Student: The target is a 25-like lysozyme family protein from Francisella philomiragia.

Target sequence: MAYDRETGKQINDYIANIKQQITEILQTPKTTRLKNRKYGCELYKLIDKPINEQLKREVVRIVYEAIVEQLSQVKVLQVLVEVEFGKLVIHIEFEVNNQIDNTDVAIGNIYG

Starting nanobody, numbered sequentially along the chain: EVQLVESGGGLVQAGGSLRLSCVASGITDDDYVMAWYRQPPGNERDWVATISSRYTNYADSVKGRFTVSRDNAKNTLYLQMNSLEPEDTATYYCWDLALQIWGQGTLVTVSS

The predicted pose of the binder on its target:
């Protein structure tokens, strides 16, 4: 099946912009933007918590809620949390405009 | 170990109602993101609804007819389906976004 090259390019640029927005939301603590104090996420509240399956579930909820609150066009299909060398790697599968894509977001050491 | 068990499916007349349940053993807190999916005969799974502690979201095809809810004391996810139509015929699955697990499914058949 052949893509319409211009339509496909515009959709890919839009999806790349969505991935960038997801990354910025997850890497921005809420209340750090004075003009939009609801922007970002609450992952900073997990600092000093032990890394276990309960923490991973709490991370998934925080990530899901931050994305759907701020990007109403995005359907979040899955969120996976991995811990690598003291940082969280968050894998997000999402759908926008009937296209499914993935992005990874690294969050620094929350035990900092 | 978390397990998901769906129930409540059956045969119902068009225009009727049905309530599905998904019991999630091993989840004991408010840190959930859970979804209902459905798989019509011969088709792929389609997203129906997602619930977290703060947000609910619905596919356009079910808005106003279906309601997702959760009873935290029973660790049970519900899908109330009203005004059922033959195109709602499917096997319904619950899904936990954090755990990559599906239940076994419960079949809903809507007759005209």
């Amino acid at each position: 099946m052949a893509y319409d090259r211009e339509t496909g390019k515009q959709i890919n640029d839009y999806i790349a912009n969505i991935k960038q927005q997801i990354t910025e939301i997850l890497q921005t603590p809420k209340t750090t933007r004075l003009k939009n104090r609801k922007y970002g996420c609450e992952l900073y509240k997990l600092i000093d918590k032990p890394i276990n399956e309960q923490l991973k579930r709490e991370v998934v909820r925080i990530v899901y809620e931050a994305i759907v609150e701020q990007l109403s066009q995005v359907k979040v299909l899955q969120v996976l949390v991995e811990v690598e060398f003291g940082k969280l790697v968050i894998h997000i599968e999402f759908e926008v405009n009937n296209q499914i894509d993935n992005t990874d977001v690294a969050i620094g050491n929350i035990y900092g | 170990e978390v397990q998901l068990v769906e129930s409540g499916g059956g045969l119902v007349q068009a225009g009727g109602s049905l309530r599905l349940s998904c019991v999630a053993s091993g989840i004991t807190d408010d840190d959930y993101v859970m979804a209902w999916y459905r798989q019509p005969p011969g088709n792929e799974r389609d997203w129906v609804a997602t619930i977290s502690s703060r947000y609910t979201n619905y596919a356009d095809s079910v808005k106003g007819r279906f309601t997702v809810s959760r009873d935290n004391a029973k660790n049970t996810l519900y899908l109330q389906m009203n005004s059922l139509e033959p195109e709602d015929t499917a096997t319904y699955y619950c899904w936990d976004l954090a755990l990559q697990i599906w239940g076994q499914g419960t079949l809903v058949t809507v007759s005209s």

All structures and binding effects here come from prediction, not laboratory measurement.

Would Thr50→Leu make a stronger or a weaker candidate?

Tutor: Far weaker, the prediction suggests. The binder's Thr50, in CDR2, rests against Tyr64 on a target helix. With leucine the complex cannot be placed reliably, perhaps because the longer side chain lacks room. The starting design remains the incumbent.

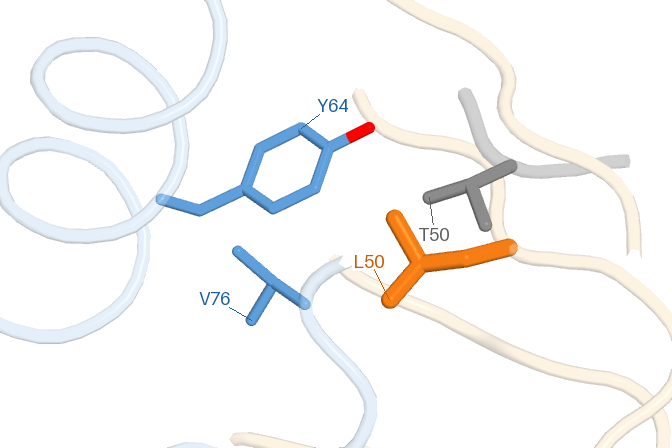
Thr50→Leu beside target Tyr64 and Val76, with the old side chain gray, the new one orange and target residues blue. These views use one predicted model apiece and draw its polar contacts as dashes; a bond that most other predictions lack is treated as absent in the text.

Student: Should Leu97→Val be considered a gain-of-binding mutation?

Tutor: No, predicted binding is neutral. In CDR3, leucine lies against the target's Tyr64, Leu77 and Gln78, whereas valine meets Val60 and Val79. One set of contacts seems to substitute for the other, and the incumbent stays.

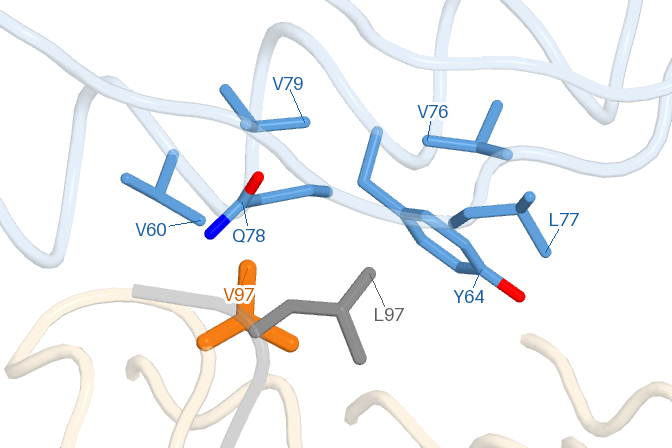
Leu97→Val among target Val60, Tyr64 and Val76 through Val79.

Student: Assess whether Asp96→Tyr is likely to gain or lose affinity.

Tutor: It is predicted to lose affinity, so it is dropped. Asp96 in CDR3 forms a salt bridge with the target's Arg57. Tyrosine still touches and hydrogen-bonds to that arginine, but cannot pair with its charge. The binder's Ile27 and Asp31 also lose contacts with Arg57.

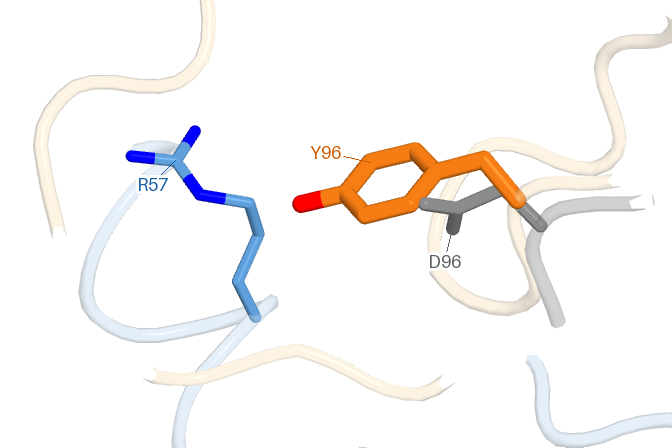
Asp96→Tyr with target Arg57.

Student: Would Thr50→Ile + Ser52→Trp + Ala98→Leu bind more strongly or more weakly?

Tutor: Much more weakly, the model suggests, and it is set aside. The original small residues fit against the target helix: Thr50 at Tyr64, Ser52 at Tyr64 and Glu65, and Ala98 at Arg57 and Val60. Enlarging all three leaves no dependable binding arrangement. Crowding is plausible, but no single mutation can be blamed.

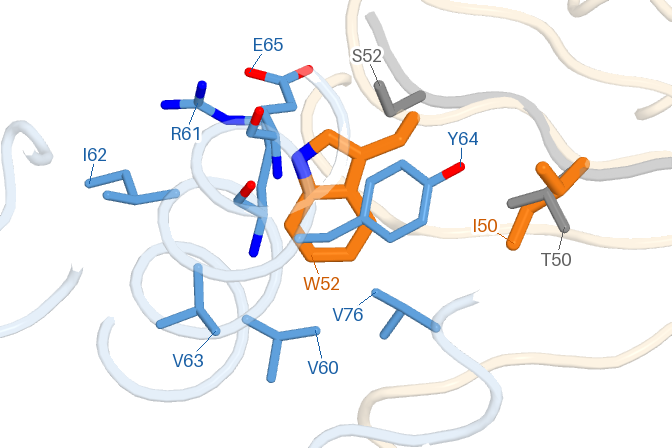
Ser52→Trp and Thr50→Ile overlaid on the earlier pose, near target Val60 through Glu65 and Val76.

Student: Does Asn57→Thr count as a gain of binding?

Tutor: No, computed binding is about the same. Both side chains are small and polar, and either lets this CDR2 position hydrogen-bond to the target's Tyr64. The incumbent keeps its asparagine.

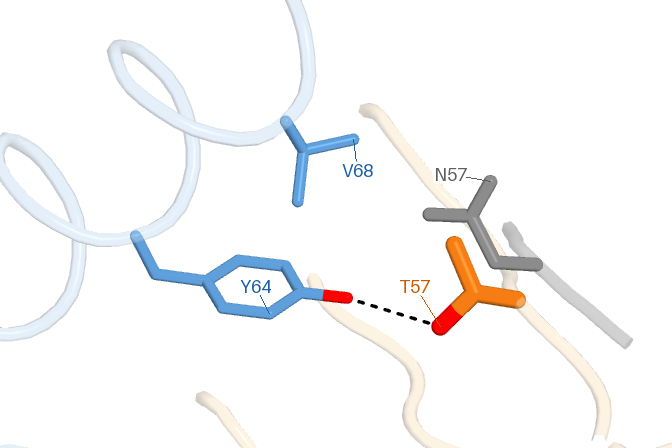
Asn57→Thr near target Tyr64 and Val68.

Student: Is Ser52→Pro likely to gain or lose affinity?

Tutor: It is expected to lose a great deal. Ser52 in CDR2 hydrogen-bonds to the target's Glu65 while nestling against Tyr64. Proline has no hydroxyl and constrains the backbone, either of which might explain why no convincing complex emerges. Serine stays.

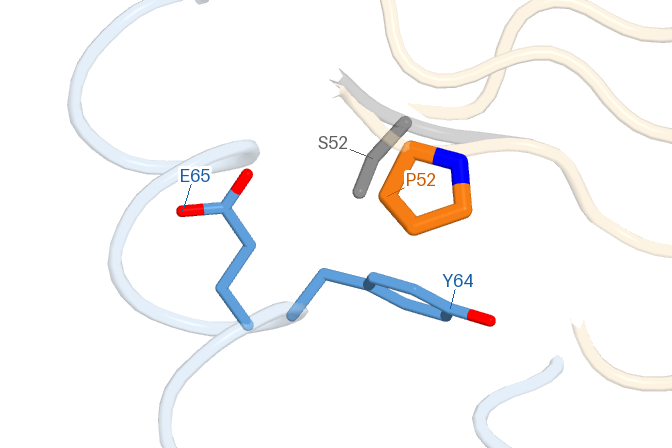
Ser52→Pro beside target Tyr64 and Glu65.

Student: Would Ser52→Arg be a stronger or a weaker candidate?

Tutor: Far weaker in the prediction, which finds no trustworthy placement. Arginine could in principle pair with the target's Glu65, but it is probably too long for the space serine occupies against the helix. The incumbent is unchanged.

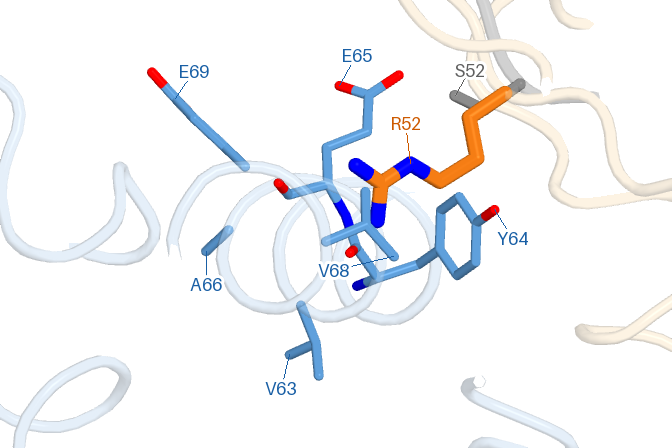
Ser52→Arg overlaid on the earlier pose, near target Tyr64, Glu65, Val68 and Glu69.

Student: Should Ser53→Pro be considered a gain-of-binding mutation?

Tutor: Yes, it gains predicted binding and becomes the incumbent. This CDR2 serine hydrogen-bonds to the target's Glu65 through both side chain and backbone. Proline gives up those bonds and leans against the target's Arg61. Elsewhere, the binder's Asp29 reaches Arg57 and its Gln100 bonds to Gln78, though Asp31 loses a backbone bond to Arg57. The ring may steady the loop in a shape that fits.

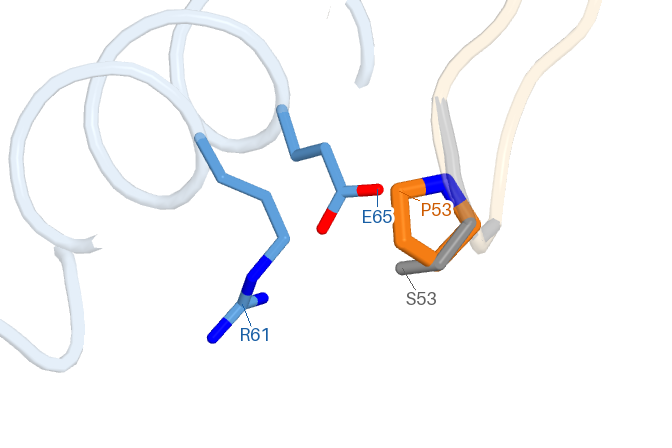
Ser53→Pro with target Arg61 and Glu65.

Student: Assess Asp96→Leu for a gain or loss of affinity.

Tutor: A loss is predicted, so aspartate stays. Leucine forfeits the salt bridge to the target's Arg57 and finds no lasting contact instead. The binder's Asp29 and Asp31 each lose a contact too. With two uncharged replacements faring worse, the negative charge appears to matter.

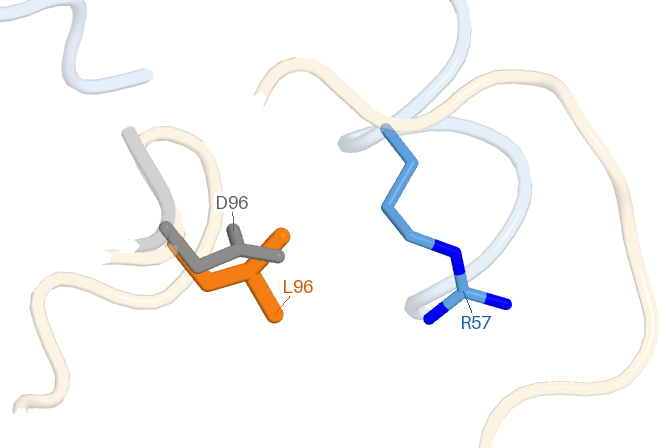
Asp96→Leu near target Arg57.

Student: Would Ser52→Thr + Tyr55→Arg + Gln100→Asn be stronger or weaker?

Tutor: Much weaker, by prediction, and it is not kept. Thr52 preserves serine's contacts. Arg55 lies along the target's Glu65, Val68 and Glu69 as tyrosine does, but lacks its hydrogen bond to Glu69. The shorter Asn100 only grazes the target's Gln78, losing the hydrogen bond there and the contact with Leu80. These losses may contribute, but the mutations' effects cannot be separated.

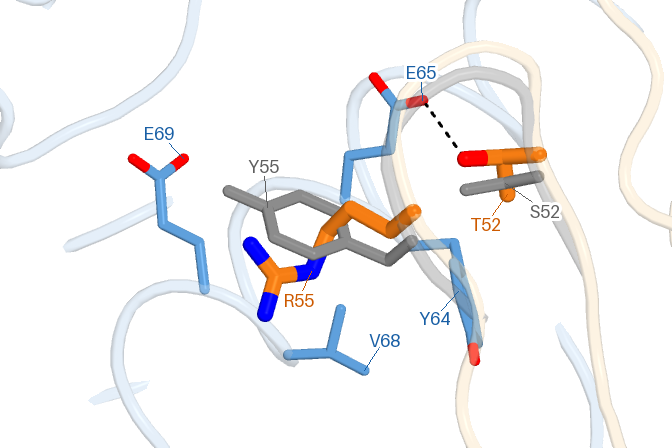
Tyr55→Arg and Ser52→Thr with target Tyr64, Glu65, Val68 and Glu69.

Student: Is Leu97→Ser a gain-of-binding mutation?

Tutor: Yes, the model favors it, making it the new incumbent. By now Leu97 only brushes the target, and serine's contacts around Val60 and Val79 are also light. The clearer changes lie elsewhere: the binder's Thr50 bonds to the backbone of target Leu77, and its Tyr58 backbone bonds to Lys75, although Gln100 lets go of Gln78. A smaller residue may let the binder settle against this target strand.

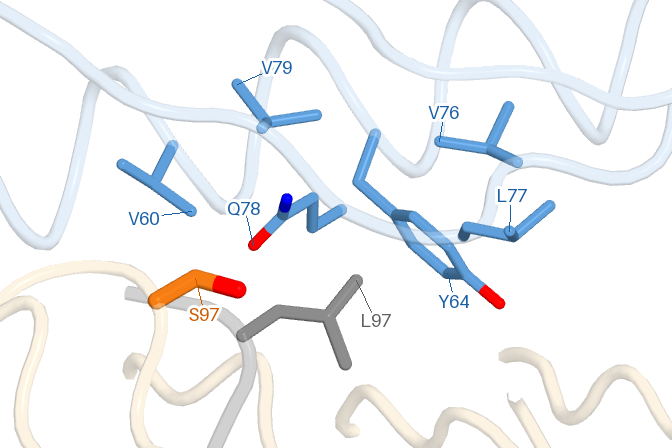
Leu97→Ser among target Val60, Tyr64 and Val76 through Val79.

Student: Is Tyr32→Leu likely to gain or lose affinity?

Tutor: Likely neither; predicted affinity holds. In CDR1, tyrosine skims the target's Arg61, while leucine rests against Arg57. The binder's Leu99 gains contacts with Glu53 and Arg57, but its Asp31 withdraws from Arg57 and Glu58. The exchange looks even, and the incumbent stands.

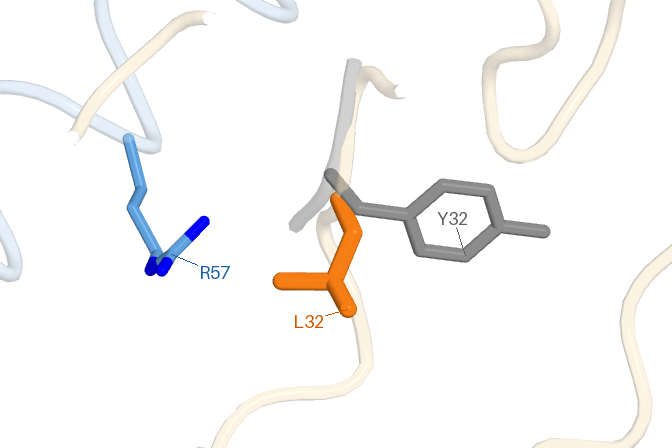
Tyr32→Leu beside target Arg57.

Student: Would Asp31→Tyr + Thr50→Ala + Ser97→Glu make a stronger or a weaker candidate?

Tutor: A far weaker one, the prediction says, so it is discarded. Tyr31 stays against the target's Arg57 and Glu58 but lacks aspartate's salt bridge to Arg61. Ala50 hardly reaches Tyr64 and has no hydroxyl for the Leu77 backbone. Glu97 adds a bond to the target's Val79 backbone, yet puts a charge beside hydrophobic Val60. Any of these could contribute.

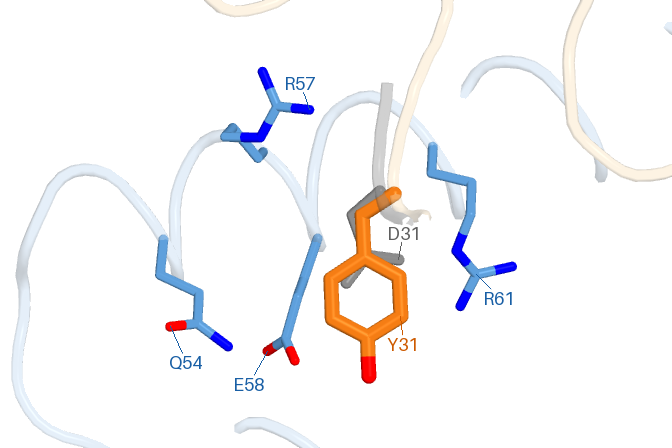
Asp31→Tyr near target Gln54, Arg57, Glu58 and Arg61.

Student: Should Ser97→Gly be considered a gain of binding?

Tutor: No, it loses predicted binding, and serine stays. Glycine keeps similar faint contacts with the target's Val60, Val79 and Leu80. The binder's Trp95 loses its hydrogen bond to Gln78, while its Tyr37 gains one to the Leu77 backbone. These contacts do not clearly explain the loss; glycine may leave CDR3 too flexible.

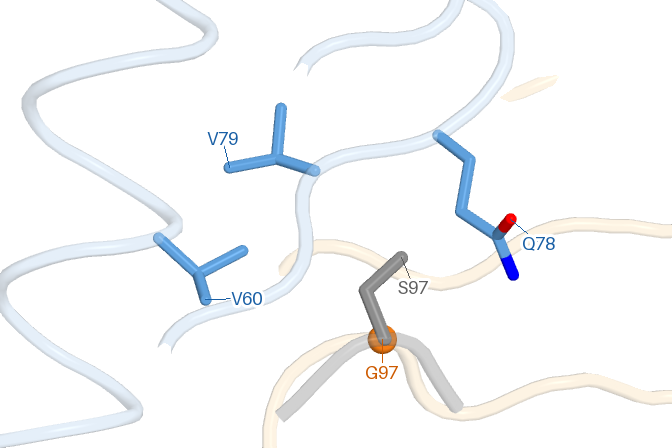
Ser97→Gly near target Val60, Gln78 and Val79.

Student: Assess the likely affinity of Ser52→Val + Tyr55→Phe + Ala98→Asn.

Tutor: A large loss is predicted, with no credible docking, so the incumbent holds. Valine removes the hydroxyl that bonds to the target's Glu65, phenylalanine removes another near Glu69, and asparagine adds polar bulk beside Arg57. Trouble at binder position 52 would fit the earlier candidates, but this combination does not isolate it.

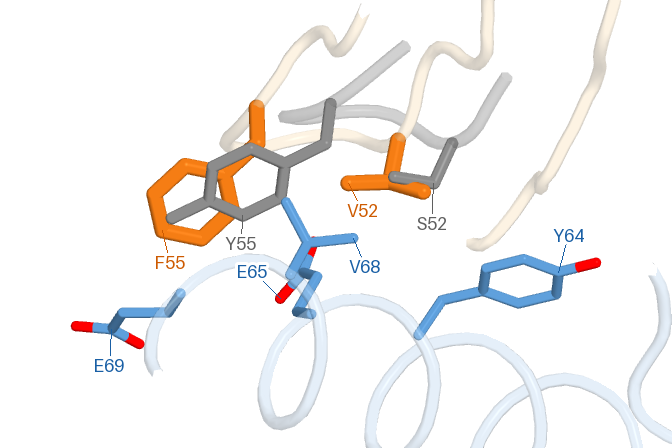
Tyr55→Phe and Ser52→Val with target Tyr64, Glu65, Val68 and Glu69.

Student: Would Arg54→Lys be stronger or weaker?

Tutor: Neither; it seems equivalent in the model. Lysine at this CDR2 position keeps the backbone hydrogen bond and close contact with the target's Glu65. It lacks arginine's salt bridge to Glu69, which therefore appears dispensable. The incumbent retains arginine.

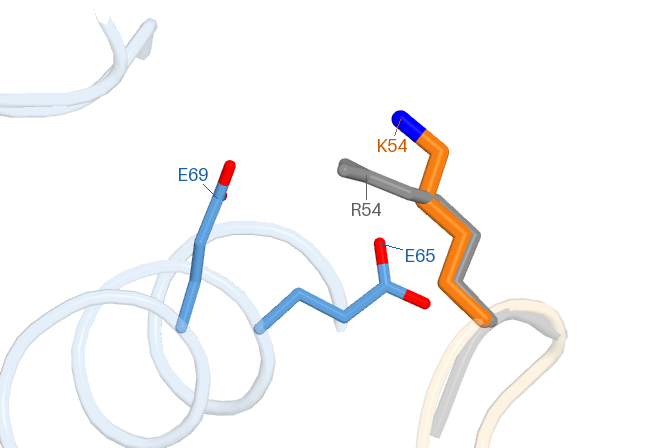
Arg54→Lys with target Glu65 and Glu69.

Student: Does Asp29→Tyr qualify as a gain-of-binding mutation?

Tutor: No, predicted binding is neutral, and it is not adopted. Tyrosine in CDR1 still lies against the target's Arg57, without aspartate's salt bridge. The binder's Asn57 gains a bond to the target's Val76 backbone, while Asp31 loses contact with Arg57 and Glu58, possibly evening things out.

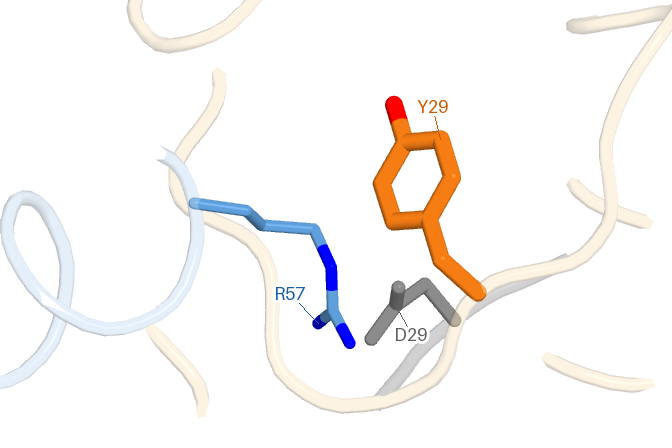
Asp29→Tyr beside target Arg57.

Student: Is Asp29→Leu likely to gain or lose affinity?

Tutor: Likely neither; computed affinity holds, as does the incumbent. Leucine has no consistent target contact, though the binder's Tyr32 now meets Arg57 and its Ser97 bonds to the Val79 backbone. Asp29's salt bridge to Arg57 thus seems expendable, unlike that of Asp96.

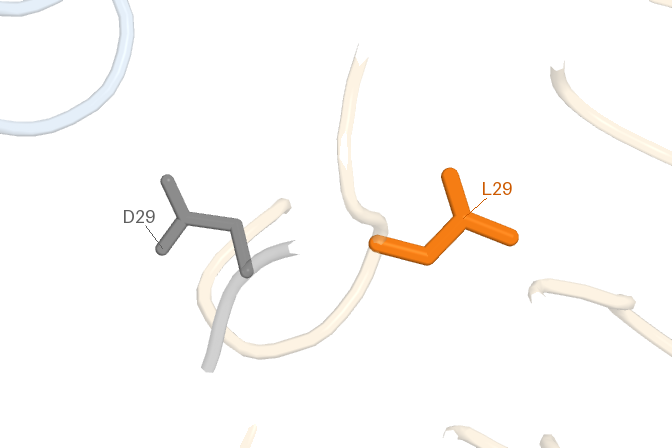
Asp29→Leu, with the old binder overlaid on the new pose and no target residue near enough to draw.

Student: Would Asp31→Phe + Tyr32→Leu + Leu99→Val be a stronger or a weaker candidate?

Tutor: Stronger, the prediction indicates, and it becomes the incumbent. Phe31 gives up the salt bridge to the target's Arg61 but ends the like-charge encounter with Glu58, and its backbone bonds to Arg57. Leu32 now lies across all three, presumably on their hydrocarbon stems. Val99 meets the target's Glu53 more firmly than leucine does, and Ser97 bonds to the Val79 backbone. Tyr32→Leu alone is neutral, so the gain seems to need one or both partners.

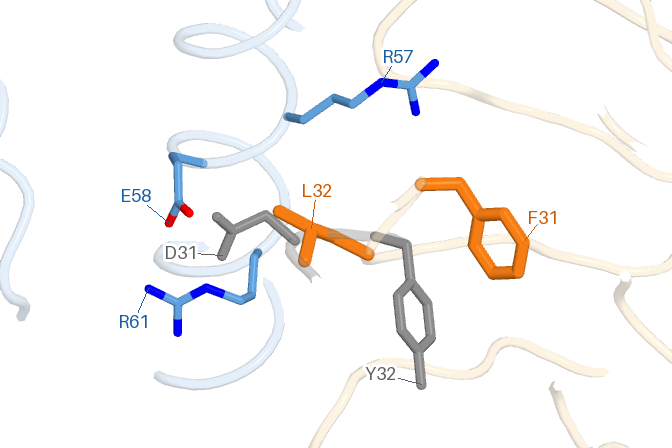
Asp31→Phe and Tyr32→Leu near target Arg57, Glu58 and Arg61, with the old binder overlaid on the new pose.

Student: Which design is best overall?

Tutor: That last candidate, which carries Asp31→Phe + Tyr32→Leu + Ser53→Pro + Leu97→Ser + Leu99→Val. It is predicted to bind far better than the start, with a confidently modelled interface.

Final sequence: EVQLVESGGGLVQAGGSLRLSCVASGITDDFLVMAWYRQPPGNERDWVATISPRYTNYADSVKGRFTVSRDNAKNTLYLQMNSLEPEDTATYYCWDSAVQIWGQGTLVTVSS

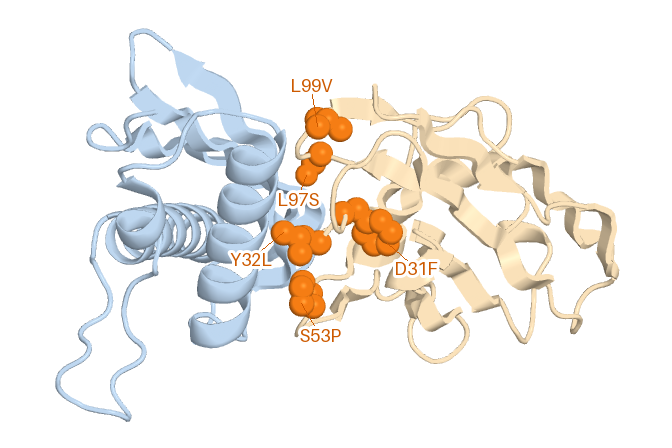
The final complex, with the target pale blue, the binder pale orange and side chains that differ from the start as orange spheres.

Student: What does this target want from a binder?

Tutor: The predictions favor covering its helical face from Glu53 to Glu69 while hydrogen-bonding to the adjacent strand from Lys75 to Val79.

Around the target's Tyr64 and Glu65, they favor small hydroxyl-bearing residues, the binder's Thr50 and Ser52. Every candidate altering either fares far worse, though several carry other mutations. Proline suits binder position 53 against Arg61, and Tyr55 covers the target's Glu65, Val68 and Glu69.

In CDR3, they favor a negative charge at 96 facing the target's Arg57, and serine at 97 beside the strand. Phe31, Leu32 and Val99 are favored as a set. Binder position 29 is tolerant, 54 accepts lysine, and 57 accepts threonine.

They argue against extra bulk at binder positions 50 and 52, proline at 52, uncharged replacements at 96 and glycine at 97.